Client: What chemical problem does this site on the bacterial molybdopterin synthase sulfur carrier subunit pose for a minibinder?

The target is: MARTVNVLAFAGARDIVGASQLSIKLAPDTVTAGHLMDQLCERFQPLAGYRHIVRLAVNGHYVEAEALLADGDEVALIPPVAGG

The starting binder is: SEEAERIARKLLREYPNDADKAVNELKRLKREGVPQSVLEEALVIYYSEAYGISRKTFLLVVRVEL

The two are predicted to dock like this:
């Protein structure tokens, strides 16, 4: 029933979230990566301003918002490369 | 590489819970001329040991950190 994902934040996303790693319990209606991003933006309001440039990867693979999440997934918030 | 492992062990000893400081130390070493491949290897060892980040995920994020 309860699903938990391990959210990883890097670089600027780490600054926004305040941690490199968080265990996030998914709300019952949070079934996709896009839904998870909505949940994260509610918890970490500054993330909302960054969501359009942050990419999501699930278990090491970039995904679109429609990707389904499973219990135990590793979800990475990957900001763009800063100009070198 | 043995140099990457040495750097990673130092980071784990000095900054086990502070990825920002660990990354900043690697950036300092980059300015001192340590090859990028060594720094990348050190960072993967550090993230794997300190936070349990998978190698697949690390390969996606290495360029955003270093």
């Amino acid at each position: 029933m309860a699903r938990t994902v391990n959210v990883l934040a890097f670089a600027g996303a780490r600054d926004i979230v305040g941690a490199s790693q968080l265990s996030i319990k998914l709300a019952p209606d949070t079934v996709t990566a896009g839904h998870l991003m909505d949940q994260l933006c509610e918890r970490f309001q500054p993330l909302a301003g960054y969501r359009h440039i942050v990419r999501l990867a699930v278990n090491g693979h970039y995904v679109e918002a429609e990707a389904l999440l499973a219990d135990g997934d590793e979800v990475a918030l990957i900001p763009p490369v800063a100009g070198g | 590489s043995e140099e990457a492992e040495r750097i990673a062990r130092k980071l784990l000893r000095e900054y086990p819970n502070d990825a920002d400081k660990a990354v900043n130390e690697l950036k300092r070493l980059k300015r001192e001329g340590v090859p990028q491949s060594v720094l990348e290897e050190a960072l993967v060892i550090y993230y794997s040991e300190a936070y349990g980040i998978s190698r697949k995920t690390f390969l996606l994020v290495v360029r955003v950190e270093l």

Consultant: The binder must cover a hydrophobic patch, target L8, F10 and I78, while accommodating the charges beside it, target R14, D15 and E74. It starts with a loop and its third and fourth helices over the patch, and its second helix beside target R14. All structures and binding effects here are computed and would need confirming by experiment.

Client: Is the binder's V23W variant expected to bind less well than the starting design?

Consultant: Yes, much weaker binding is predicted. Binder V23, in the second helix, only grazes target R14, and with tryptophan there is no reliable bound structure. The large ring may simply lack room.

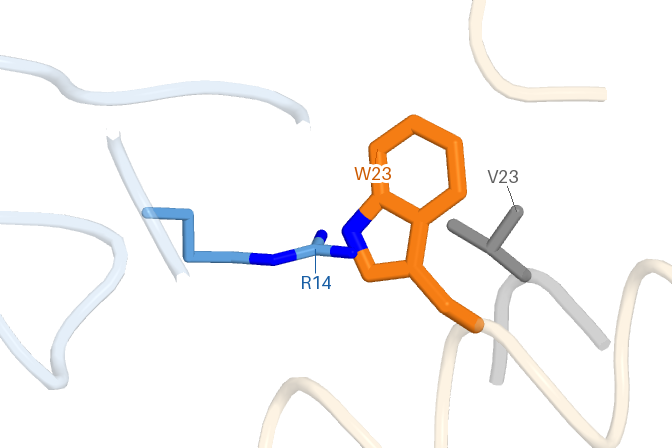
V23W is shown near target R14, with the old side chain gray, the new one orange and target residues blue. The close-ups each come from a single predicted structure, whose polar contacts are dashed; the text follows the consensus of the predictions, so the two can differ.

Client: Does A19I/V64D compromise binding?

Consultant: Yes, severely, the predictions say. Binder A19 rests against target R14, and binder V64 against target P79 and V81. The candidate has no convincing placement. Putting a charge against that nonpolar pair could be costly, but so could the added bulk at binder position 19.

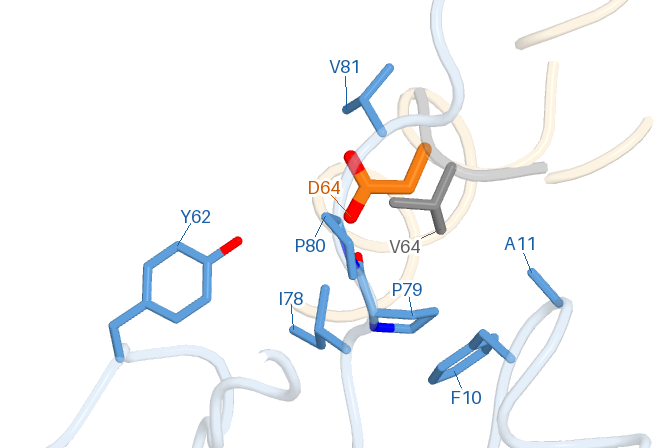
V64D is overlaid on the earlier pose, near target I78, P79 and V81.

Client: Suppose someone swaps in I53V. Would that be an upgrade?

Consultant: Yes, a predicted upgrade, and it becomes the running best. This binder loop residue lies against target L8 and F10 both before and after. The contacts don't explain the gain, though a side chain one carbon smaller may fit more comfortably.

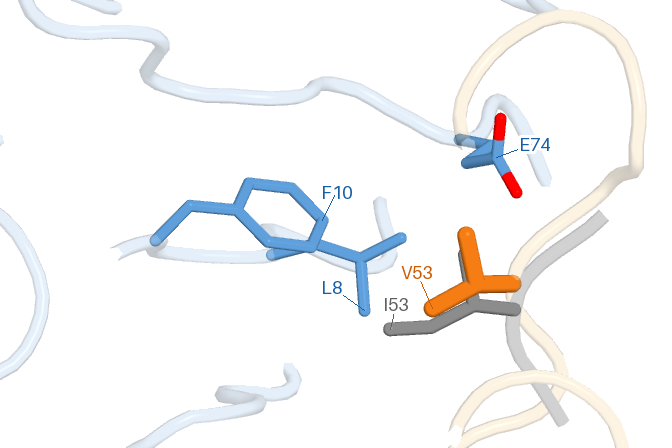
I53V is shown with target L8, F10 and E74.

Client: How would Y47M/L60R/E65Q change engagement with the target?

Consultant: It greatly weakens modelled engagement, leaving no dependable complex. Binder Y47 touches target F10 and hydrogen-bonds to target R14, binder L60 covers target G60, Y62 and I78, and binder E65 forms a salt bridge with target R14. Losing a ring, burying a charge or neutralizing the bridge could each contribute.

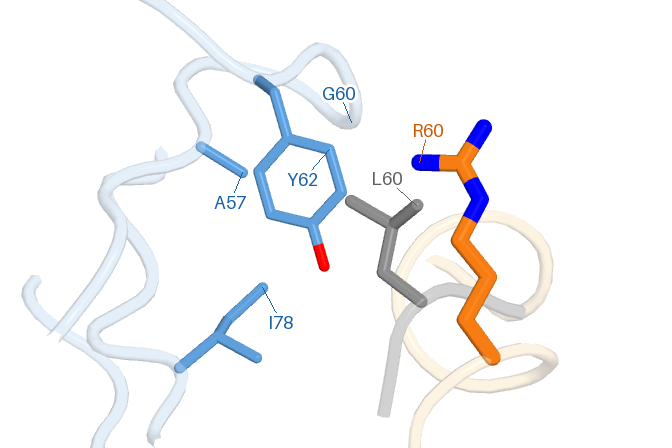
L60R is overlaid on the earlier pose, near target G60, Y62 and I78.

Client: I'm deciding whether to order Y47F/Y51F. Is it predicted to bind better or worse than the running best?

Consultant: Far better, by prediction, so both third-helix substitutions carry forward with I53V. Binder F47 stays against target F10 but loses the hydrogen bond to target R14. Binder F51 keeps target S20 and adds target Q21. Dropping the hydroxyls may make the rings cheaper to bury, although neither substitution can be credited alone.

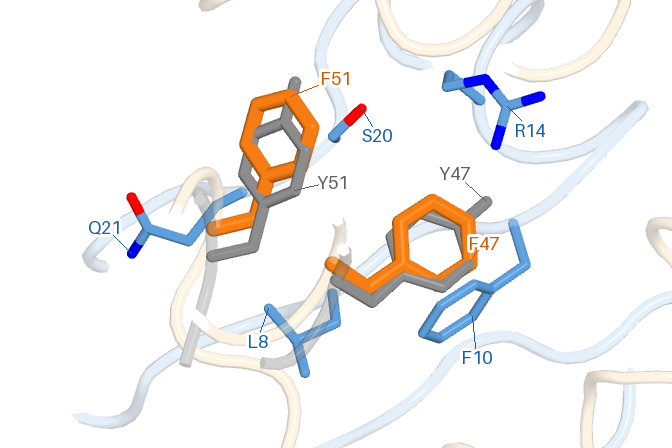
Y47F/Y51F is shown with target F10, R14, S20 and Q21.

Client: Is weaker binding expected from D20E/V61A?

Consultant: Yes, weaker binding is expected. In the second helix, binder E20 loses aspartate's salt bridge to target R14 while staying near the like-charged target D15. In the fourth, binder A61 still touches target F10 and I78, and binder F58 now meets target F10 too. Either the lost bridge or thinner packing might be responsible.

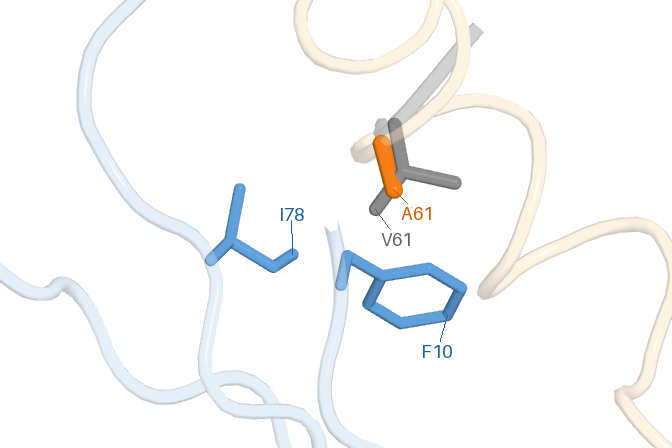
V61A is shown with target F10 and I78.

Client: Does D20E alone compromise binding?

Consultant: No, it is predicted to roughly match the running best, which stays. The bridge to target R14 disappears again, so it seems dispensable, and V61A looks like the source of the pair's loss.

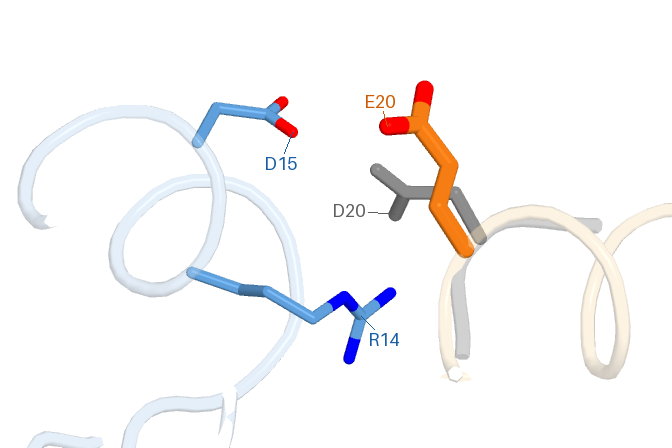
D20E is shown with target R14 and D15.

Client: Suppose someone swaps in F58A. Is that an upgrade?

Consultant: No, more of a wash in the predictions, and it isn't adopted. Neither side chain at this fourth-helix position makes lasting contact with the target. Binder F51 loses its contact with target Q21, at no apparent cost.

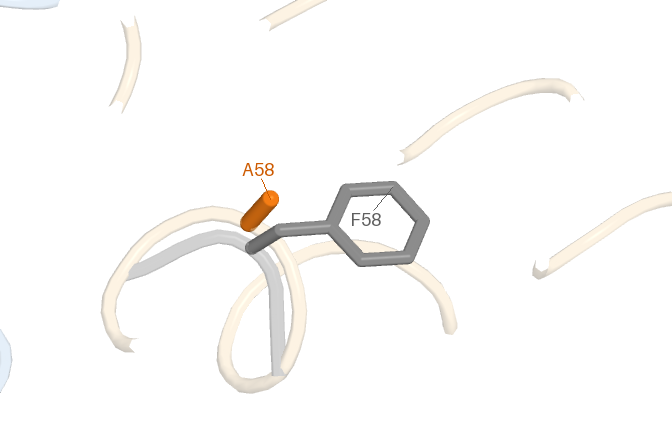
F58A is shown with no target residue close enough to draw.

Client: How would V53I change engagement?

Consultant: It sharply weakens predicted engagement. Binder V53 sits on target L8 and F10, and restoring isoleucine leaves no trustworthy bound arrangement. The starting design does accommodate isoleucine, so the extra carbon may matter more alongside binder F47 and F51.

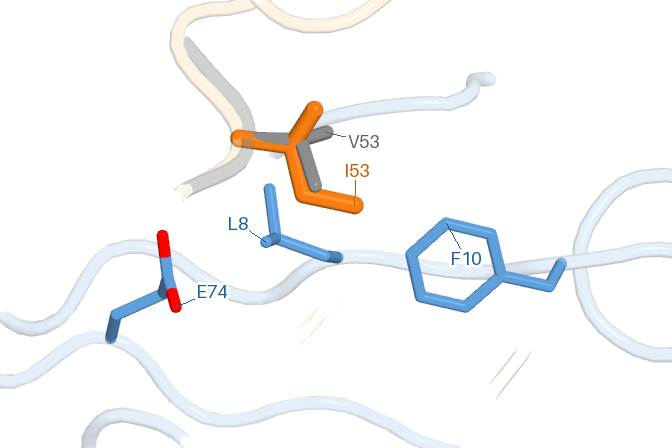
V53I is shown with target L8, F10 and E74.

Client: If I order D20G/L60Y, should I expect better or worse binding?

Consultant: Expect much worse, with no clear docking position. Glycine removes the binder's bridge from position 20 to target R14 and may loosen the helix. Tyrosine may be too large for leucine's place against target G60, Y62 and I78. Since the bridge seems expendable, I suspect flexibility or crowding.

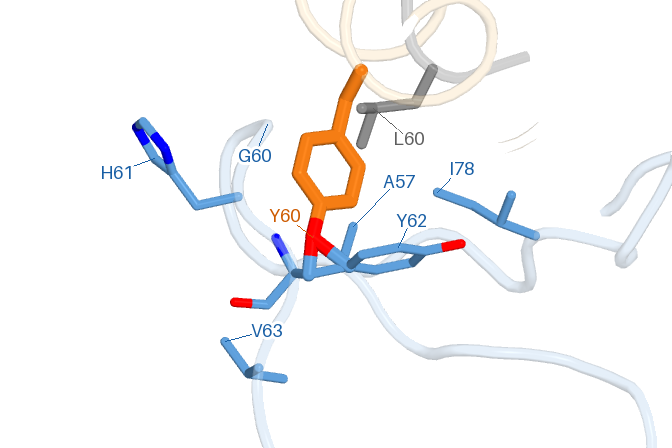
L60Y is shown with target G60, Y62 and I78.

Client: Would L60I be expected to bind less well than the running best?

Consultant: Yes, far weaker binding is predicted. Leucine's packing on target G60, Y62 and I78 gives way to an uncertain placement. Isoleucine has the same size and a similar hydrophobicity but branches closer to the backbone, which suggests that shape matters here.

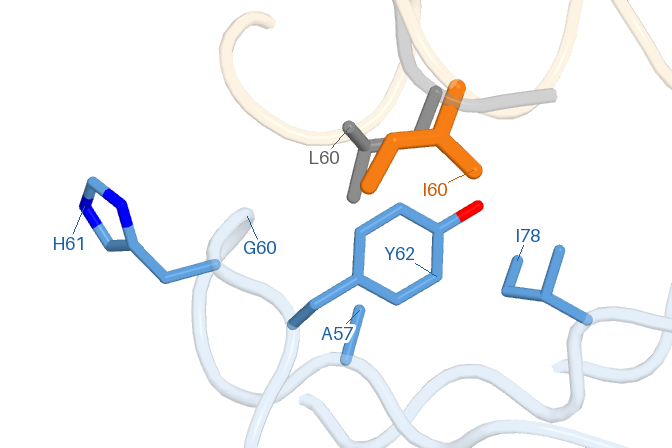
L60I is shown with target G60, Y62 and I78.

Client: Does A19G/R63K compromise binding?

Consultant: Yes, heavily in the predictions, and no reliable complex emerges. Binder A19 loses the methyl group that touches target R14, whereas binder R63 only brushes target V81. That makes glycine the likelier cause, but the two effects aren't separated.

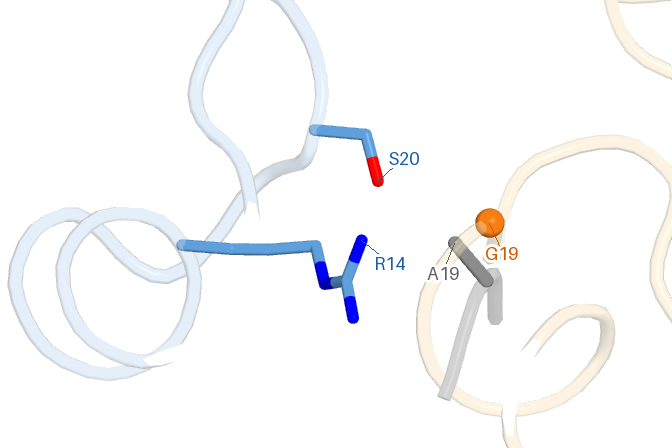
A19G is shown with target R14 and S20.

Client: Would swapping in E2P/D20E/V61A be an upgrade?

Consultant: No, a large predicted downgrade. D20E/V61A already fares worse, and adding E2P leaves no credible bound structure. Binder E2 has no stable target contact, so contacts don't explain the difference. Proline might disturb the first helix.

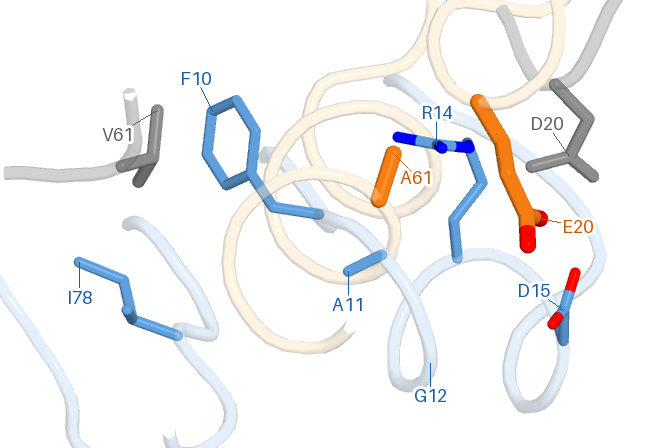
D20E/V61A is overlaid on the earlier pose, near target F10, R14, D15 and I78.

Client: How would D20E/F58A/V61A change engagement?

Consultant: It strengthens computed engagement, and all three substitutions join the running best. Binder A61 keeps target F10 but releases target I78, which binder V64 now reaches. Binder E20 lacks the bridge to target R14, binder F51 leaves target Q21, and binder L60 leaves target G60.

F58A is neutral alone and D20E/V61A is unfavorable, so the effects don't simply add. With D20E/V61A, binder F58 meets target F10. Perhaps removing that ring lets the trimmed helix settle differently.

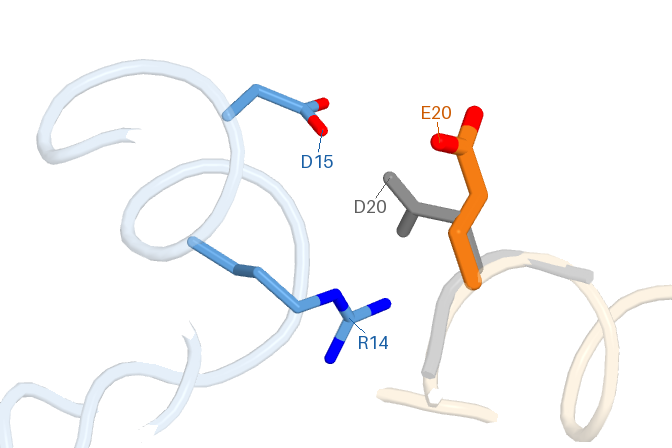
D20E is shown with target R14 and D15.

Client: I'm considering ordering E65F. Is it expected to bind better or worse?

Consultant: Worse; predicted binding drops steeply, and the binder can't be placed with confidence. Near the end of the fourth helix, binder E65 touches target F10 and A11, hydrogen-bonds to the latter's backbone and pairs with target R14. Phenylalanine can supply neither polar interaction.

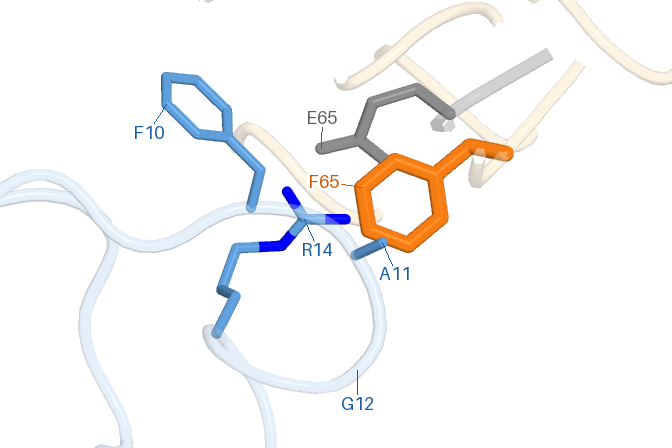
E65F is overlaid on the earlier pose, near target F10, A11 and R14.

Client: Would weaker binding be expected from E20D/F47Y/E65D?

Consultant: Yes, much weaker binding is expected. Binder D20 regains its salt bridge and binder Y47 its hydrogen bond, both to target R14. Binder D65 keeps glutamate's polar links but loses the packing on target F10 and A11. More polar bonds need not mean a better interface, though the loss can't be assigned to one substitution here.

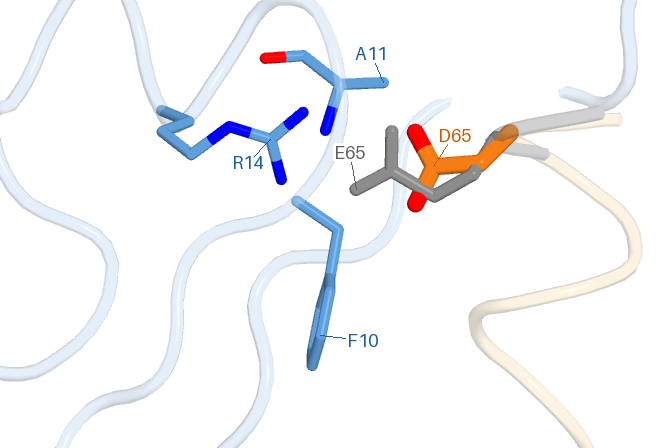
E65D is shown with target F10, A11 and R14.

Client: Does T57S compromise binding relative to the running best?

Consultant: Yes, it is predicted to. Binder T57, in the fourth helix, rests on target F10 and E74 and hydrogen-bonds to target E74 and the backbone of target G60. Serine retains only the bond to target E74, although binder L60 regains target G60. Threonine's methyl probably both fills space and orients the hydroxyl.

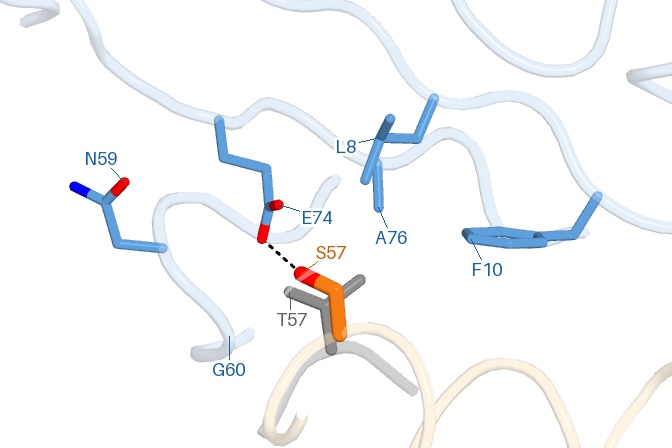
T57S is shown with target F10, G60 and E74.

Client: Suppose someone swaps in E65D by itself. Is that an upgrade?

Consultant: No, a major computed downgrade. Aspartate still touches target A11 and bridges to target R14, but loses target F10 and the backbone hydrogen bond. With the charge unchanged, glutamate's extra reach appears to be what matters.

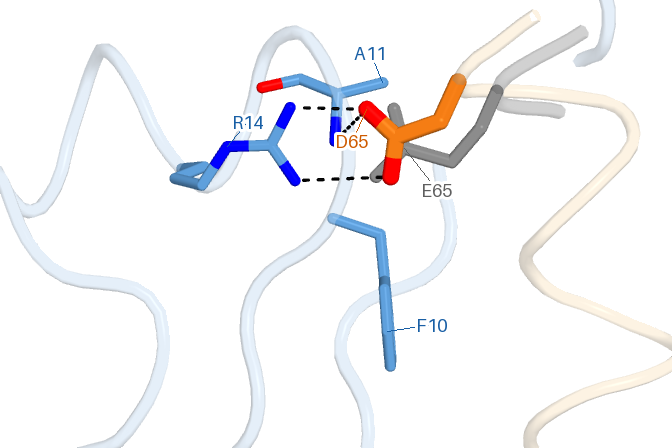
E65D is shown with target F10, A11 and R14.

Client: How would F47Y/A58H/A61V change engagement?

Consultant: It greatly weakens predicted engagement. Binder Y47 regains its hydrogen bond to target R14, and binder H58 makes no persistent contact. Binder V61 reclaims target I78, while binder V64 loses it and binder T57 stops packing against target E74. The helix may sit less favorably, or the hydroxyl may be costly to bury; this candidate can't distinguish the causes.

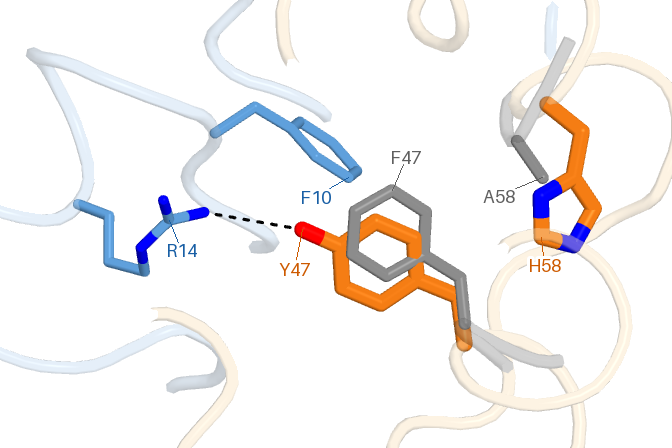
F47Y/A58H is shown with target F10 and R14.

Client: Which design comes out best overall?

Consultant: The one carrying D20E/Y47F/Y51F/I53V/F58A/V61A. It has a confidently modelled interface and is predicted to bind far better than the start.

Its sequence is: SEEAERIARKLLREYPNDAEKAVNELKRLKREGVPQSVLEEALVIYFSEAFGVSRKTALLAVRVEL

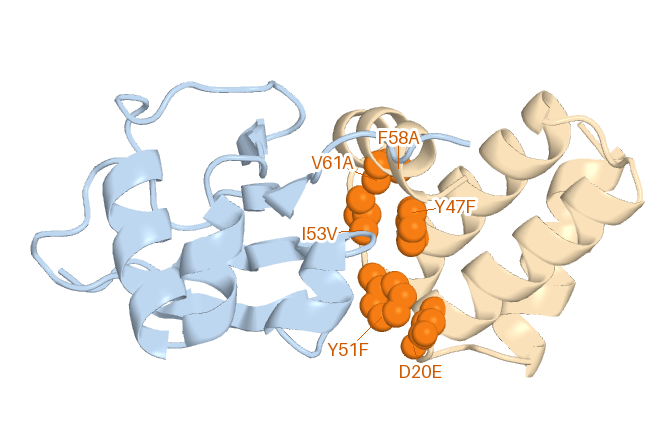
The final complex shows the target in pale blue and the binder in pale orange, with side chains that differ from the start as orange spheres.

Client: So what does this target want from a binder?

Consultant: The predictions favor closely fitted nonpolar side chains over the hydrophobic patch: valine at binder position 53 against target L8 and F10, and leucine at binder position 60 against target Y62 and I78. They prefer phenylalanine to tyrosine at binder positions 47 and 51, judged as a pair. Alanines at binder positions 58 and 61 help in combination, alongside binder E20. Binder A19 and V64 also supply packing, though neither is varied alone.

Two polar binder residues appear to anchor that surface. Position 57 favors threonine, which packs on target F10 while bonding to target G60 and E74. Position 65 favors glutamate, long enough to reach target F10, the backbone of target A11 and target R14 together. The other salt bridge to target R14, from binder position 20, looks optional.

On the binder, the predictions argue against tryptophan at 23, isoleucine at 53 or 60, serine at 57, and aspartate or phenylalanine at 65. Charges at 60 or 64 are suspect too, but only from combined substitutions. Even conservative changes deserve caution, since adding, removing or moving a single carbon can sharply reduce predicted binding.